A tryptophan on one of the target's helices is the landmark of this site, touched by all three binding loops (CDRs) of the starting nanobody. The target is a NIPSNAP domain-containing protein from unclassified Deltaproteobacteria, or possibly one domain of it.

Target sequence: MIQFTRRVALRDASLLPRAKAVAYELNRHLANTHKIKVHVGTPVDGSSSSMVWLFDAPSFDGLEDLNERLLQDQDYWALIEKNRDLWVSGPKRDGIVNLINR

Starting nanobody: QVQLQESGGGLVQPGGSLRLSCAASGSTSKQSSWGWYRQTPGNQRELVATINPLGTITYADSLKGRFTISRENAENTVYLQMNSLKPEDTAIYYCKYESYYVFPYYEDYWGQGTQVTVSS

Predicted starting complex, target first:
């Protein structure tokens, strides 16, 4: 079991309500179409301009399989492209770890 | 960690054609979108065309029918075919590469630009 994490910055803190709505829509789509559960949150340490996605997969191959399926997912791409203005292009904040407590 | 190399710009007479190319190297992604933008002195960069991983294409309204974007995934290359060129198409043309992986857009990269000049 692995966990993938991604931390992204919002272009502005005032975008947080819209970013939460997009995160709910994205997570619902992933659950309904790809049968995956994704968690999203904001840092507790007072930063309101960041969001963190967390996703548990059986293996790295399972994560790569999801990535390949998303290449063909029109609804996923429509959502990402419609909302590209929410995010700052920034430092790589991805993490992949093996879960030892699963 | 993605590097872009643009080519194909130059001087052309009105009504002529040019084909721009932009090749990506380094840590490229299958989940990539490409764009062409152009800029004249004193103005903001304006969209010319985009193409996403599904092959969905967007053009600026004023350029539809004259310009064609395409991509070659095996070579990590995007093209812009420009036909029926007009003096107002004179600009620096920039390639943009957007890299995605699983979740929301995270990284973009810009080329250095290639000059296109349309004059008689």
């Amino acid at each position: 079991m692995i966990q993938f994490t991604r931390r992204v910055a919002l272009r502005d803190a005032s975008l947080l309500p819209r970013a939460k709505a997009v995160a709910y829509e994205l997570n619902r789509h992933l659950a309904n179409t790809h049968k995956i559960k994704v968690h999203v949150g904001t840092p507790v340490d007072g930063s309101s301009s960041s969001m963190v996605w967390l996703f548990d997969a059986p293996s790295f191959d399972g994560l790569e399989d999801l990535n390949e399926r998303l290449l063909q997912d029109q609804d996923y791409w429509a959502l990402i492209e419609k909302n590209r203005d929410l995010w700052v292009s920034g430092p790589k904040r991805d993490g992949i770890v093996n879960l030892i407590n699963r | 960690q993605v590097q872009l190399q643009e080519s194909g710009g130059g001087l052309v007479q009105p009504g002529g054609s040019l084909r721009l190319s932009c090749a990506a190297s380094g840590s490229t992604s299958k989940q990539s979108s490409w764009g062409w933008y152009r800029q004249t002195p004193g103005n903001q960069r304006e969209l010319v065309a985009t193409i996403n991983p599904l092959g969905t294409i967007t053009y600026a309204d004023s350029l539809k029918g004259r310009f064609t974007i395409s991509r070659e995934n095996a070579e990590n290359t995007v093209y812009l075919q420009m036909n029926s060129l007009k003096p107002e198409d004179t600009a620096i043309y920039y390639c943009k590469y957007e890299s995605y992986y699983v979740f929301p857009y995270y990284e973009d990269y810009w080329g250095q630009g290639t000059q296109v000049t349309v004059s008689s």

Numbering runs sequentially along each chain, without an antibody scheme. The tryptophan is target W77. Near it, the nanobody's CDR3 reaches between the helices and a set of strands, then runs along a loop carrying target S89 to K92.

All structures and outcomes here are computed, not measured, with each effect judged by how a prediction model scores the interface. Every trial makes its swaps in the template, the best nanobody so far.

What happens when Y100M and E107K enter CDR3? Predicted affinity falls sharply, and no reliable pose emerges. Binder Y100 lies against target W77 and I80 and hydrogen-bonds to R84, while binder E107 forms a salt bridge with target K92. Methionine lacks the ring and hydroxyl, and lysine brings a like charge, so either could be responsible. The template stays.

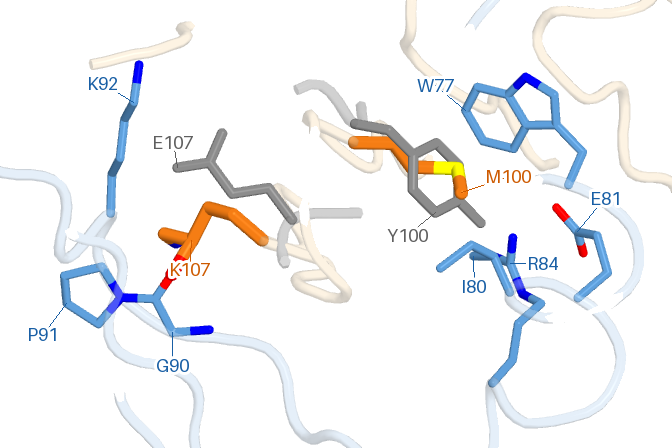
Y100M and E107K near target W77, I80, R84 and K92, with old side chains gray, new ones orange and target residues blue. Each close-up shows one of several predicted models, with close polar atoms joined by dashes; the text goes by what most predictions agree on, which may be fewer bonds.

How do Q31N, L54F and Y105F fare together? They are predicted to be tolerated, with no real change in rank, although the pose shifts. In CDR1, the shorter asparagine touches target L71 but loses the hydrogen bonds to N67. In CDR2, F54 contacts target L71 and Q72 and leaves W77. CDR3's F105 settles among target V8, W53, I80 and W87, where the tyrosine made little contact. Gains may offset losses, and the swaps are not kept.

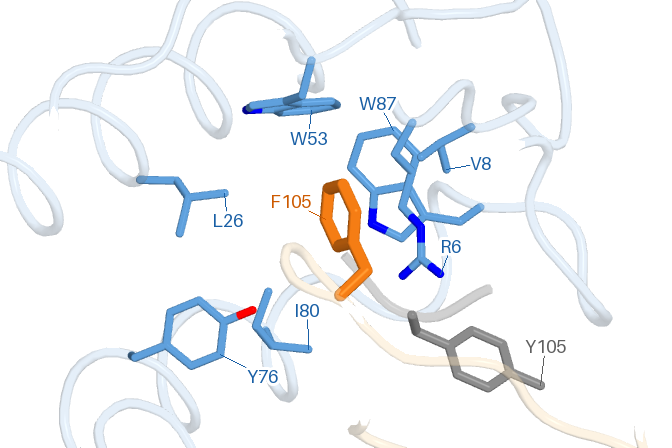
Y105F with target V8, W53, I80 and W87.

What comes of L54A with F103G? The design is superior by the score and becomes the template. Alanine gives up most of the leucine's contact with target Q72, Q74 and W77. Glycine removes a CDR3 ring nestled among target F4, L30, V38, W53 and F55, but keeps its backbone hydrogen bond to Y76. Binder V102 trades a backbone bond to target Y76 for one to R6. Lost packing does not explain a gain, though glycine may let the loop settle more easily.

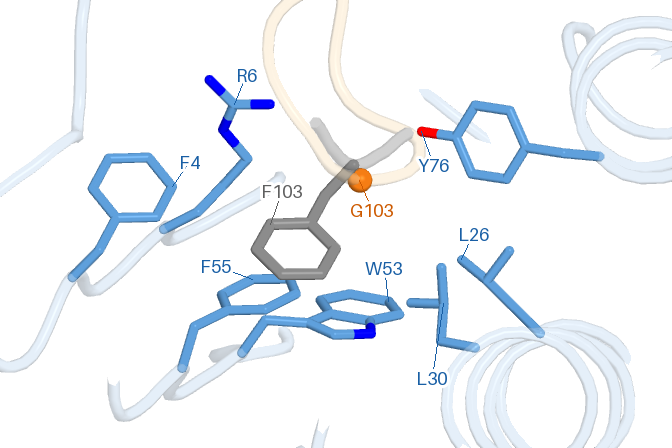
F103G with target F4, L30, W53, F55 and Y76.

What is the effect of Y100R with Y105F? This is a far poorer predicted binder, with no dependable pose, and it is discarded. Arginine replaces the ring on target W77 and I80, putting positive charge near R84. Binder Y105 now touches target V8 and hydrogen-bonds to the backbone of G90 and P91, which a phenylalanine side chain cannot do. Y105F was tolerated earlier, but in a different setting.

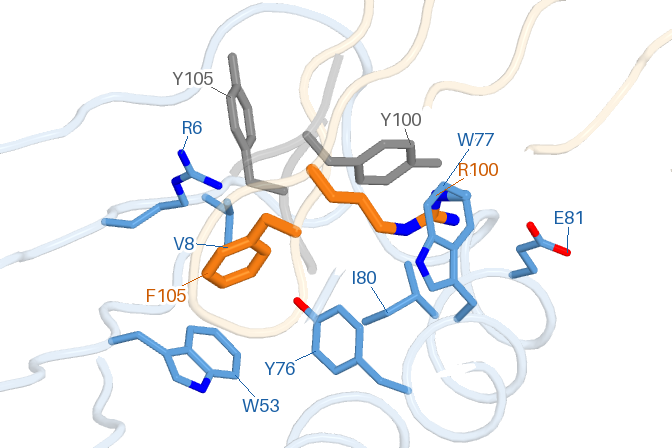
Y105F and Y100R with target V8, W53, W77 and I80.

Where do P53I and P104I leave the design? It ranks far worse, and the model cannot place it with confidence. Binder P53 in CDR2 rests on target W77, and binder P104 in CDR3 fits against target L26, W53 and W87. Isoleucine is also hydrophobic, so the loss may reflect the shape and backbone constraint of proline. Both prolines stay.

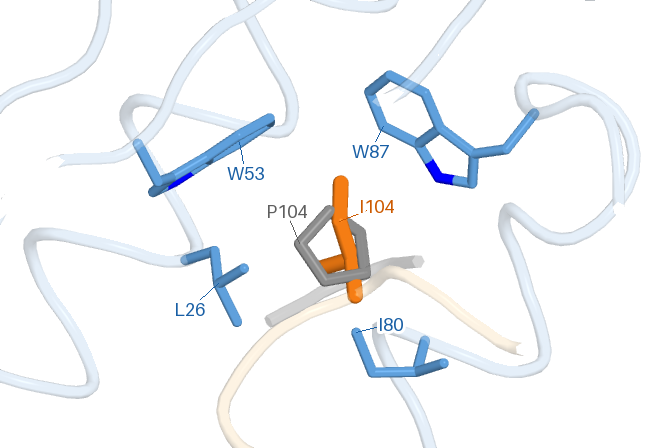
P104I with target L26, W53, I80 and W87.

What follows from A54L and Y101Q? The pair is predicted to be very damaging, leaves the pose uncertain and is dropped. Binder Y101 in CDR3 lies against target F4, L63, E64 and N67 and hydrogen-bonds to E64, and glutamine cannot supply its broad aromatic face. Since the starting design accommodated leucine at 54, Y101Q is the likelier cause.

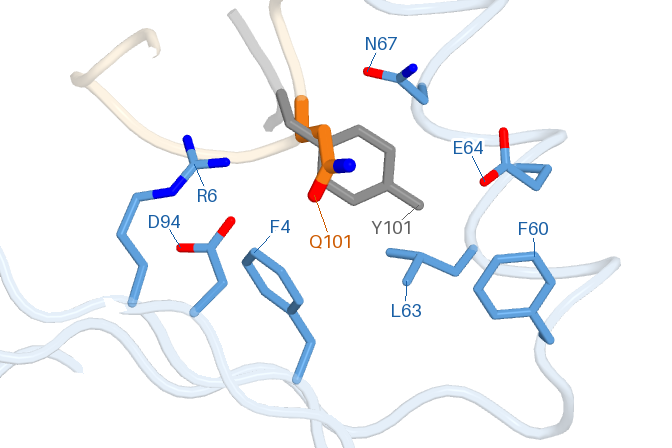
Y101Q with target F4, L63, E64 and N67.

How does the design respond to P53F, Y101K and E107D? Predicted affinity drops steeply, with no trustworthy pose. The swaps replace the proline on target W77 and the tyrosine beside target F4 and L63, and shorten a glutamate that now only grazes target S89 to K92. The first two disturb more contact, but their effects cannot be separated. The template holds.

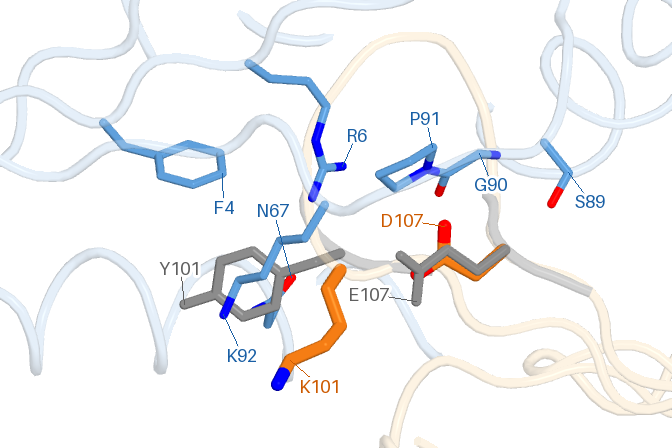
Y101K and E107D, laid onto the template's pose, with target F4, N67, S89 and K92.

What do K30P and Y106D do? The variant is far inferior by the score, lacks a credible pose and is set aside. Proline removes the CDR1 charge that pairs with target E68. Aspartate replaces a CDR3 ring lying on target R84, and although those charges are complementary, the ring's packing may matter more.

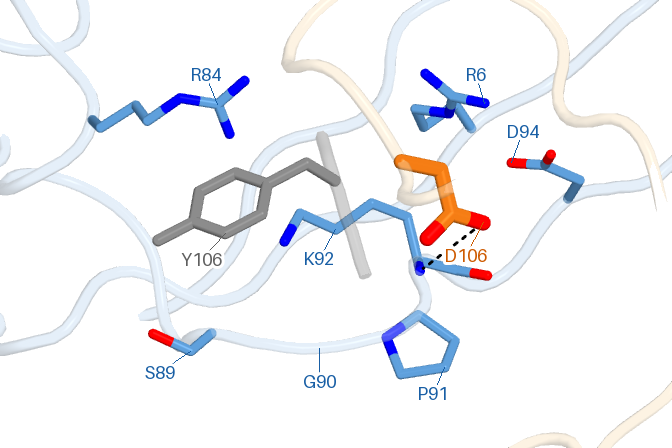
Y106D with target R84, S89, G90 and K92.

What about Y105W with E107L? The design ranks much worse, its placement is unresolved, and neither swap is kept. Tryptophan is bulkier than the tyrosine beside target V8 and may not reproduce its bonds to the G90 and P91 backbone. Leucine puts a greasy side chain near charged target K92. Either mismatch could contribute.

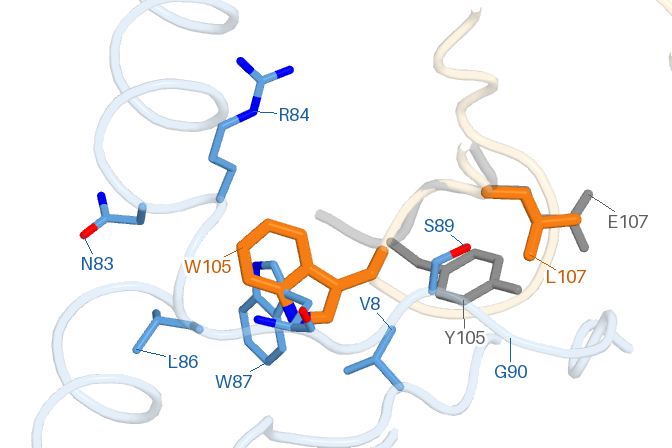
Y105W and E107L, laid onto the template's pose, with target V8, W87, S89 and G90.

How do Q31V, G103F and E107Y combine? They make a much poorer predicted binder, without a convincing pose. Valine cannot make binder Q31's side-chain hydrogen bonds to target N67. Phenylalanine returns the starting bulk to 103, and tyrosine removes the negative charge near target K92. No single swap can be blamed, and the template is unchanged.

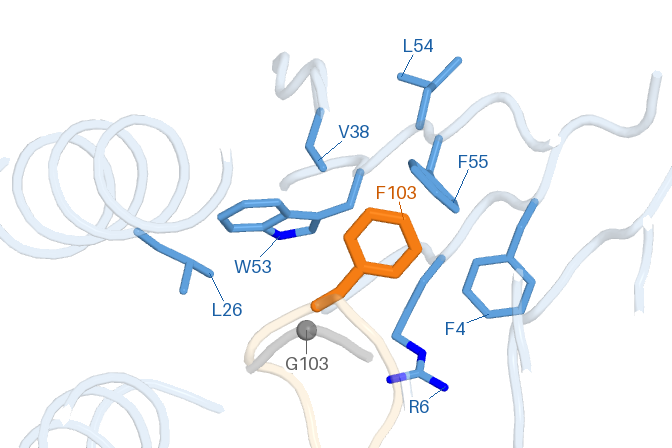
G103F with target F4, V38, W53 and F55.

What results from S33Y and Y105H? Predicted affinity rises, and both join the template. In CDR1, serine only brushes target E81, whereas the longer tyrosine hydrogen-bonds to it and leans on E81 and R84. Histidine, a smaller ring that can still donate a hydrogen bond, keeps the contact with target V8 and the bond to the G90 backbone while also pressing against G90 and K92. Binder Y106 gains a backbone bond to target G90. Either swap, or both, may supply the gain.

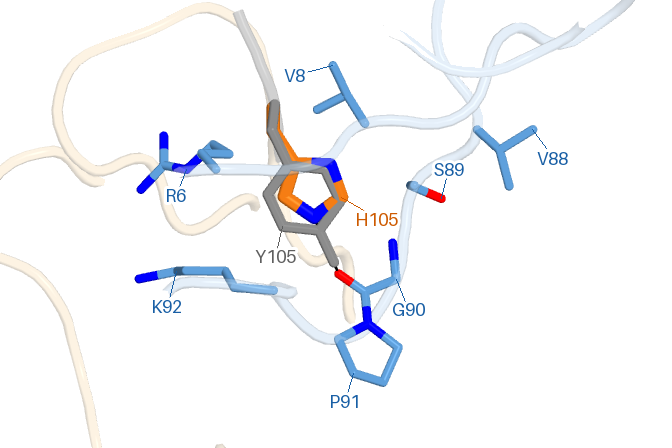
Y105H with target V8, G90, P91 and K92.

What happens with P53L, Y101R and Y106D? The set is predicted to be severely damaging, and the nanobody shifts. Binder L53 leaves target W77 for I96, and binder R101 loses the tyrosine's contacts with target F4, L63 and E64. Binder D106 gains salt bridges to target R84 and K92, but binder K30 loses its own to E68. The new charge pairs apparently cannot make up for the lost anchors, and the template stays.

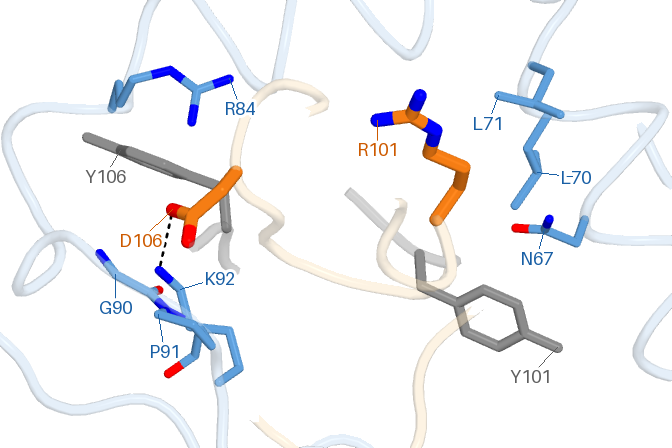
Y101R and Y106D with target N67, L70, R84 and K92.

Where do Y33E and S99I lead? The design ranks far worse, has no settled pose and is dropped. Glutamate replaces the tyrosine bonded to target E81, plausibly setting up repulsion between like charges. Binder S99 in CDR3 scarcely reaches target K92, so contacts say little about isoleucine there.

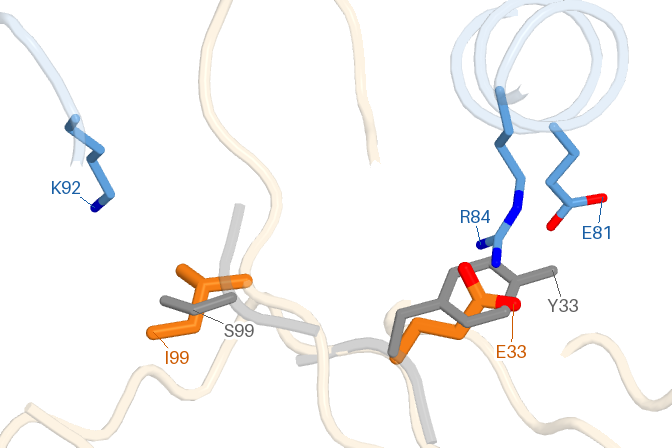
Y33E and S99I, laid onto the template's pose, with target E81, R84 and K92.

How do K30R, Y106W and D108E fare? The result is a better predicted binder, and all three are carried forward. Arginine preserves the salt bridge to target E68. Tryptophan keeps the backbone bond to target G90 and spreads over R84, W87 and S89, where tyrosine lay only on S89. Binder E108 in CDR3 rests against target S89 without the aspartate's hydrogen bond. The broader ring is a plausible source of the gain, though it is not tested alone.

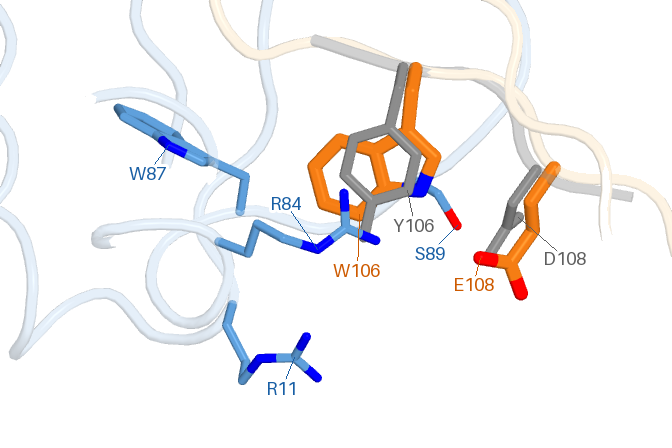
Y106W and D108E with target R84, W87 and S89.

What is the effect of P53M with Y100F? Predicted affinity falls a long way, and the pose becomes doubtful. Both original residues touch target W77. Methionine lacks proline's rigidity, while phenylalanine keeps the ring but not the hydroxyl available to bond with target R84. Either loss may matter, so the template stands.

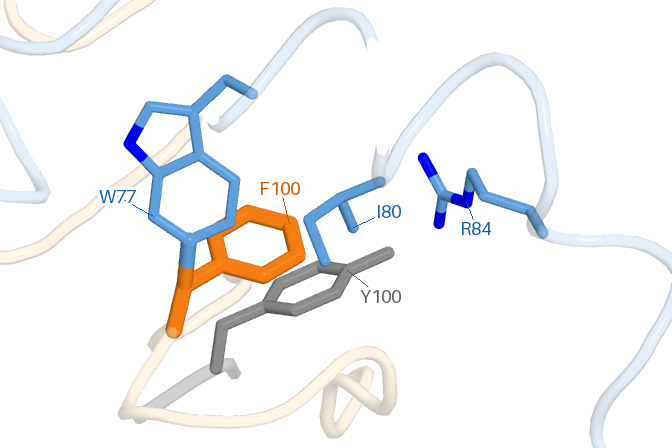
Y100F with target W77, I80 and R84.

What comes of A54H and E108H? The variant is markedly inferior by the score, cannot be placed reliably and is discarded. Binder A54 now sits against target W77, and binder E108 against target S89. Crowding is an uncertain explanation, since larger residues at 54 fitted earlier designs, and these contacts do not settle the cause.

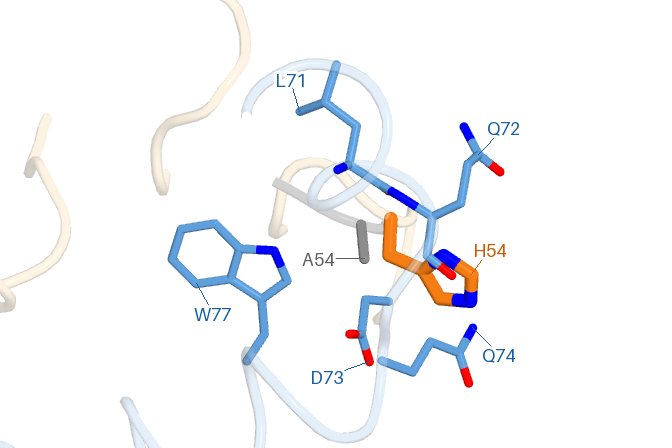
A54H, laid onto the template's pose, with target L71, Q74 and W77.

What do V102E, G103S and P104K do to CDR3? They are predicted to be highly damaging, and no firm pose is found. Binder V102 nestles against target F55, L66, N67 and L70, and binder P104 against target V8, W53 and W87. Charges are probably costly in such hydrophobic surroundings, and serine may restrict the backbone between them. None is kept.

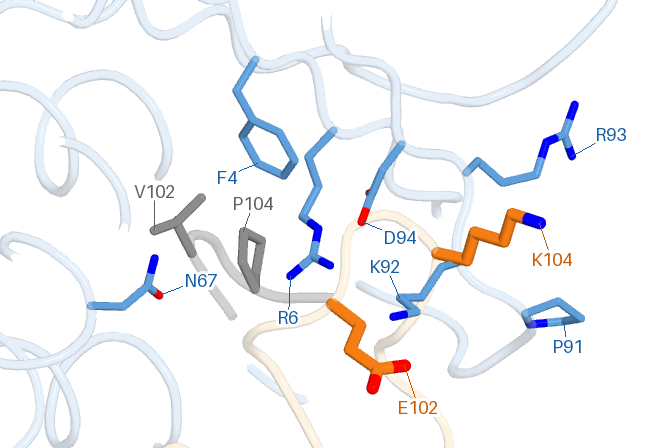
V102E and P104K, laid onto the template's pose, with target F4, R6, N67 and K92.

How does the design take R30S, Y33Q and A54S? It ranks much worse, and the pose moves. Binder S30 has no lasting contact in place of the salt bridge to target E68. Binder Q33 bonds to target N67 instead of E81, and binder S54 meets target F60 instead of W77. Binder Q31 also loses its bonds to N67, suggesting that these contacts hold the loops in place together. The template stays.

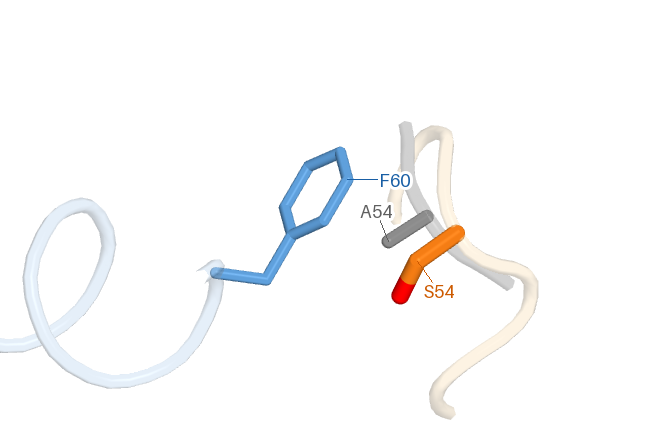
A54S beside target F60, with the old binder laid onto the new pose.

The best design overall carries K30R, S33Y, L54A, F103G, Y105H, Y106W and D108E. It is a far better predicted binder than the start, with moderate confidence in its modelled interface.

Final nanobody: QVQLQESGGGLVQPGGSLRLSCAASGSTSRQSYWGWYRQTPGNQRELVATINPAGTITYADSLKGRFTISRENAENTVYLQMNSLKPEDTAIYYCKYESYYVGPHWEEYWGQGTQVTVSS

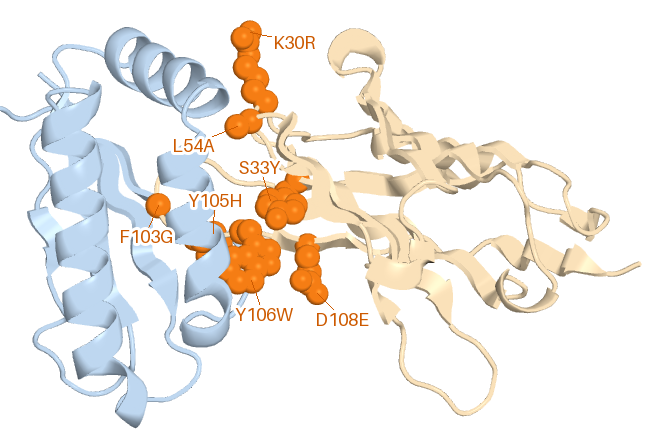
The whole final complex, with the target pale blue, the binder pale orange and side chains that differ from the start as orange spheres.

Because the swaps came in groups, the lessons for single positions are inferences. Along the target's helices, the predictions favor a positive residue at binder 30 for target E68, glutamine at 31 for N67, and tyrosine at 33 for E81. Around target W77 they favor proline at binder 53, a small residue at 54 and tyrosine at 100. In CDR3 they favor tyrosine at 101 against target F4, L63 and E64, followed by compact valine, glycine and proline at 102 to 104. Along the target's loop they favor histidine at binder 105, a broad aromatic at 106 and glutamate at 107 near target K92.

The predictions weigh against burying charge at binder 102 or 104, facing target E81 or K92 with a like charge, and replacing binder P53, Y100 or Y101, each of which was changed only in designs that ranked far worse.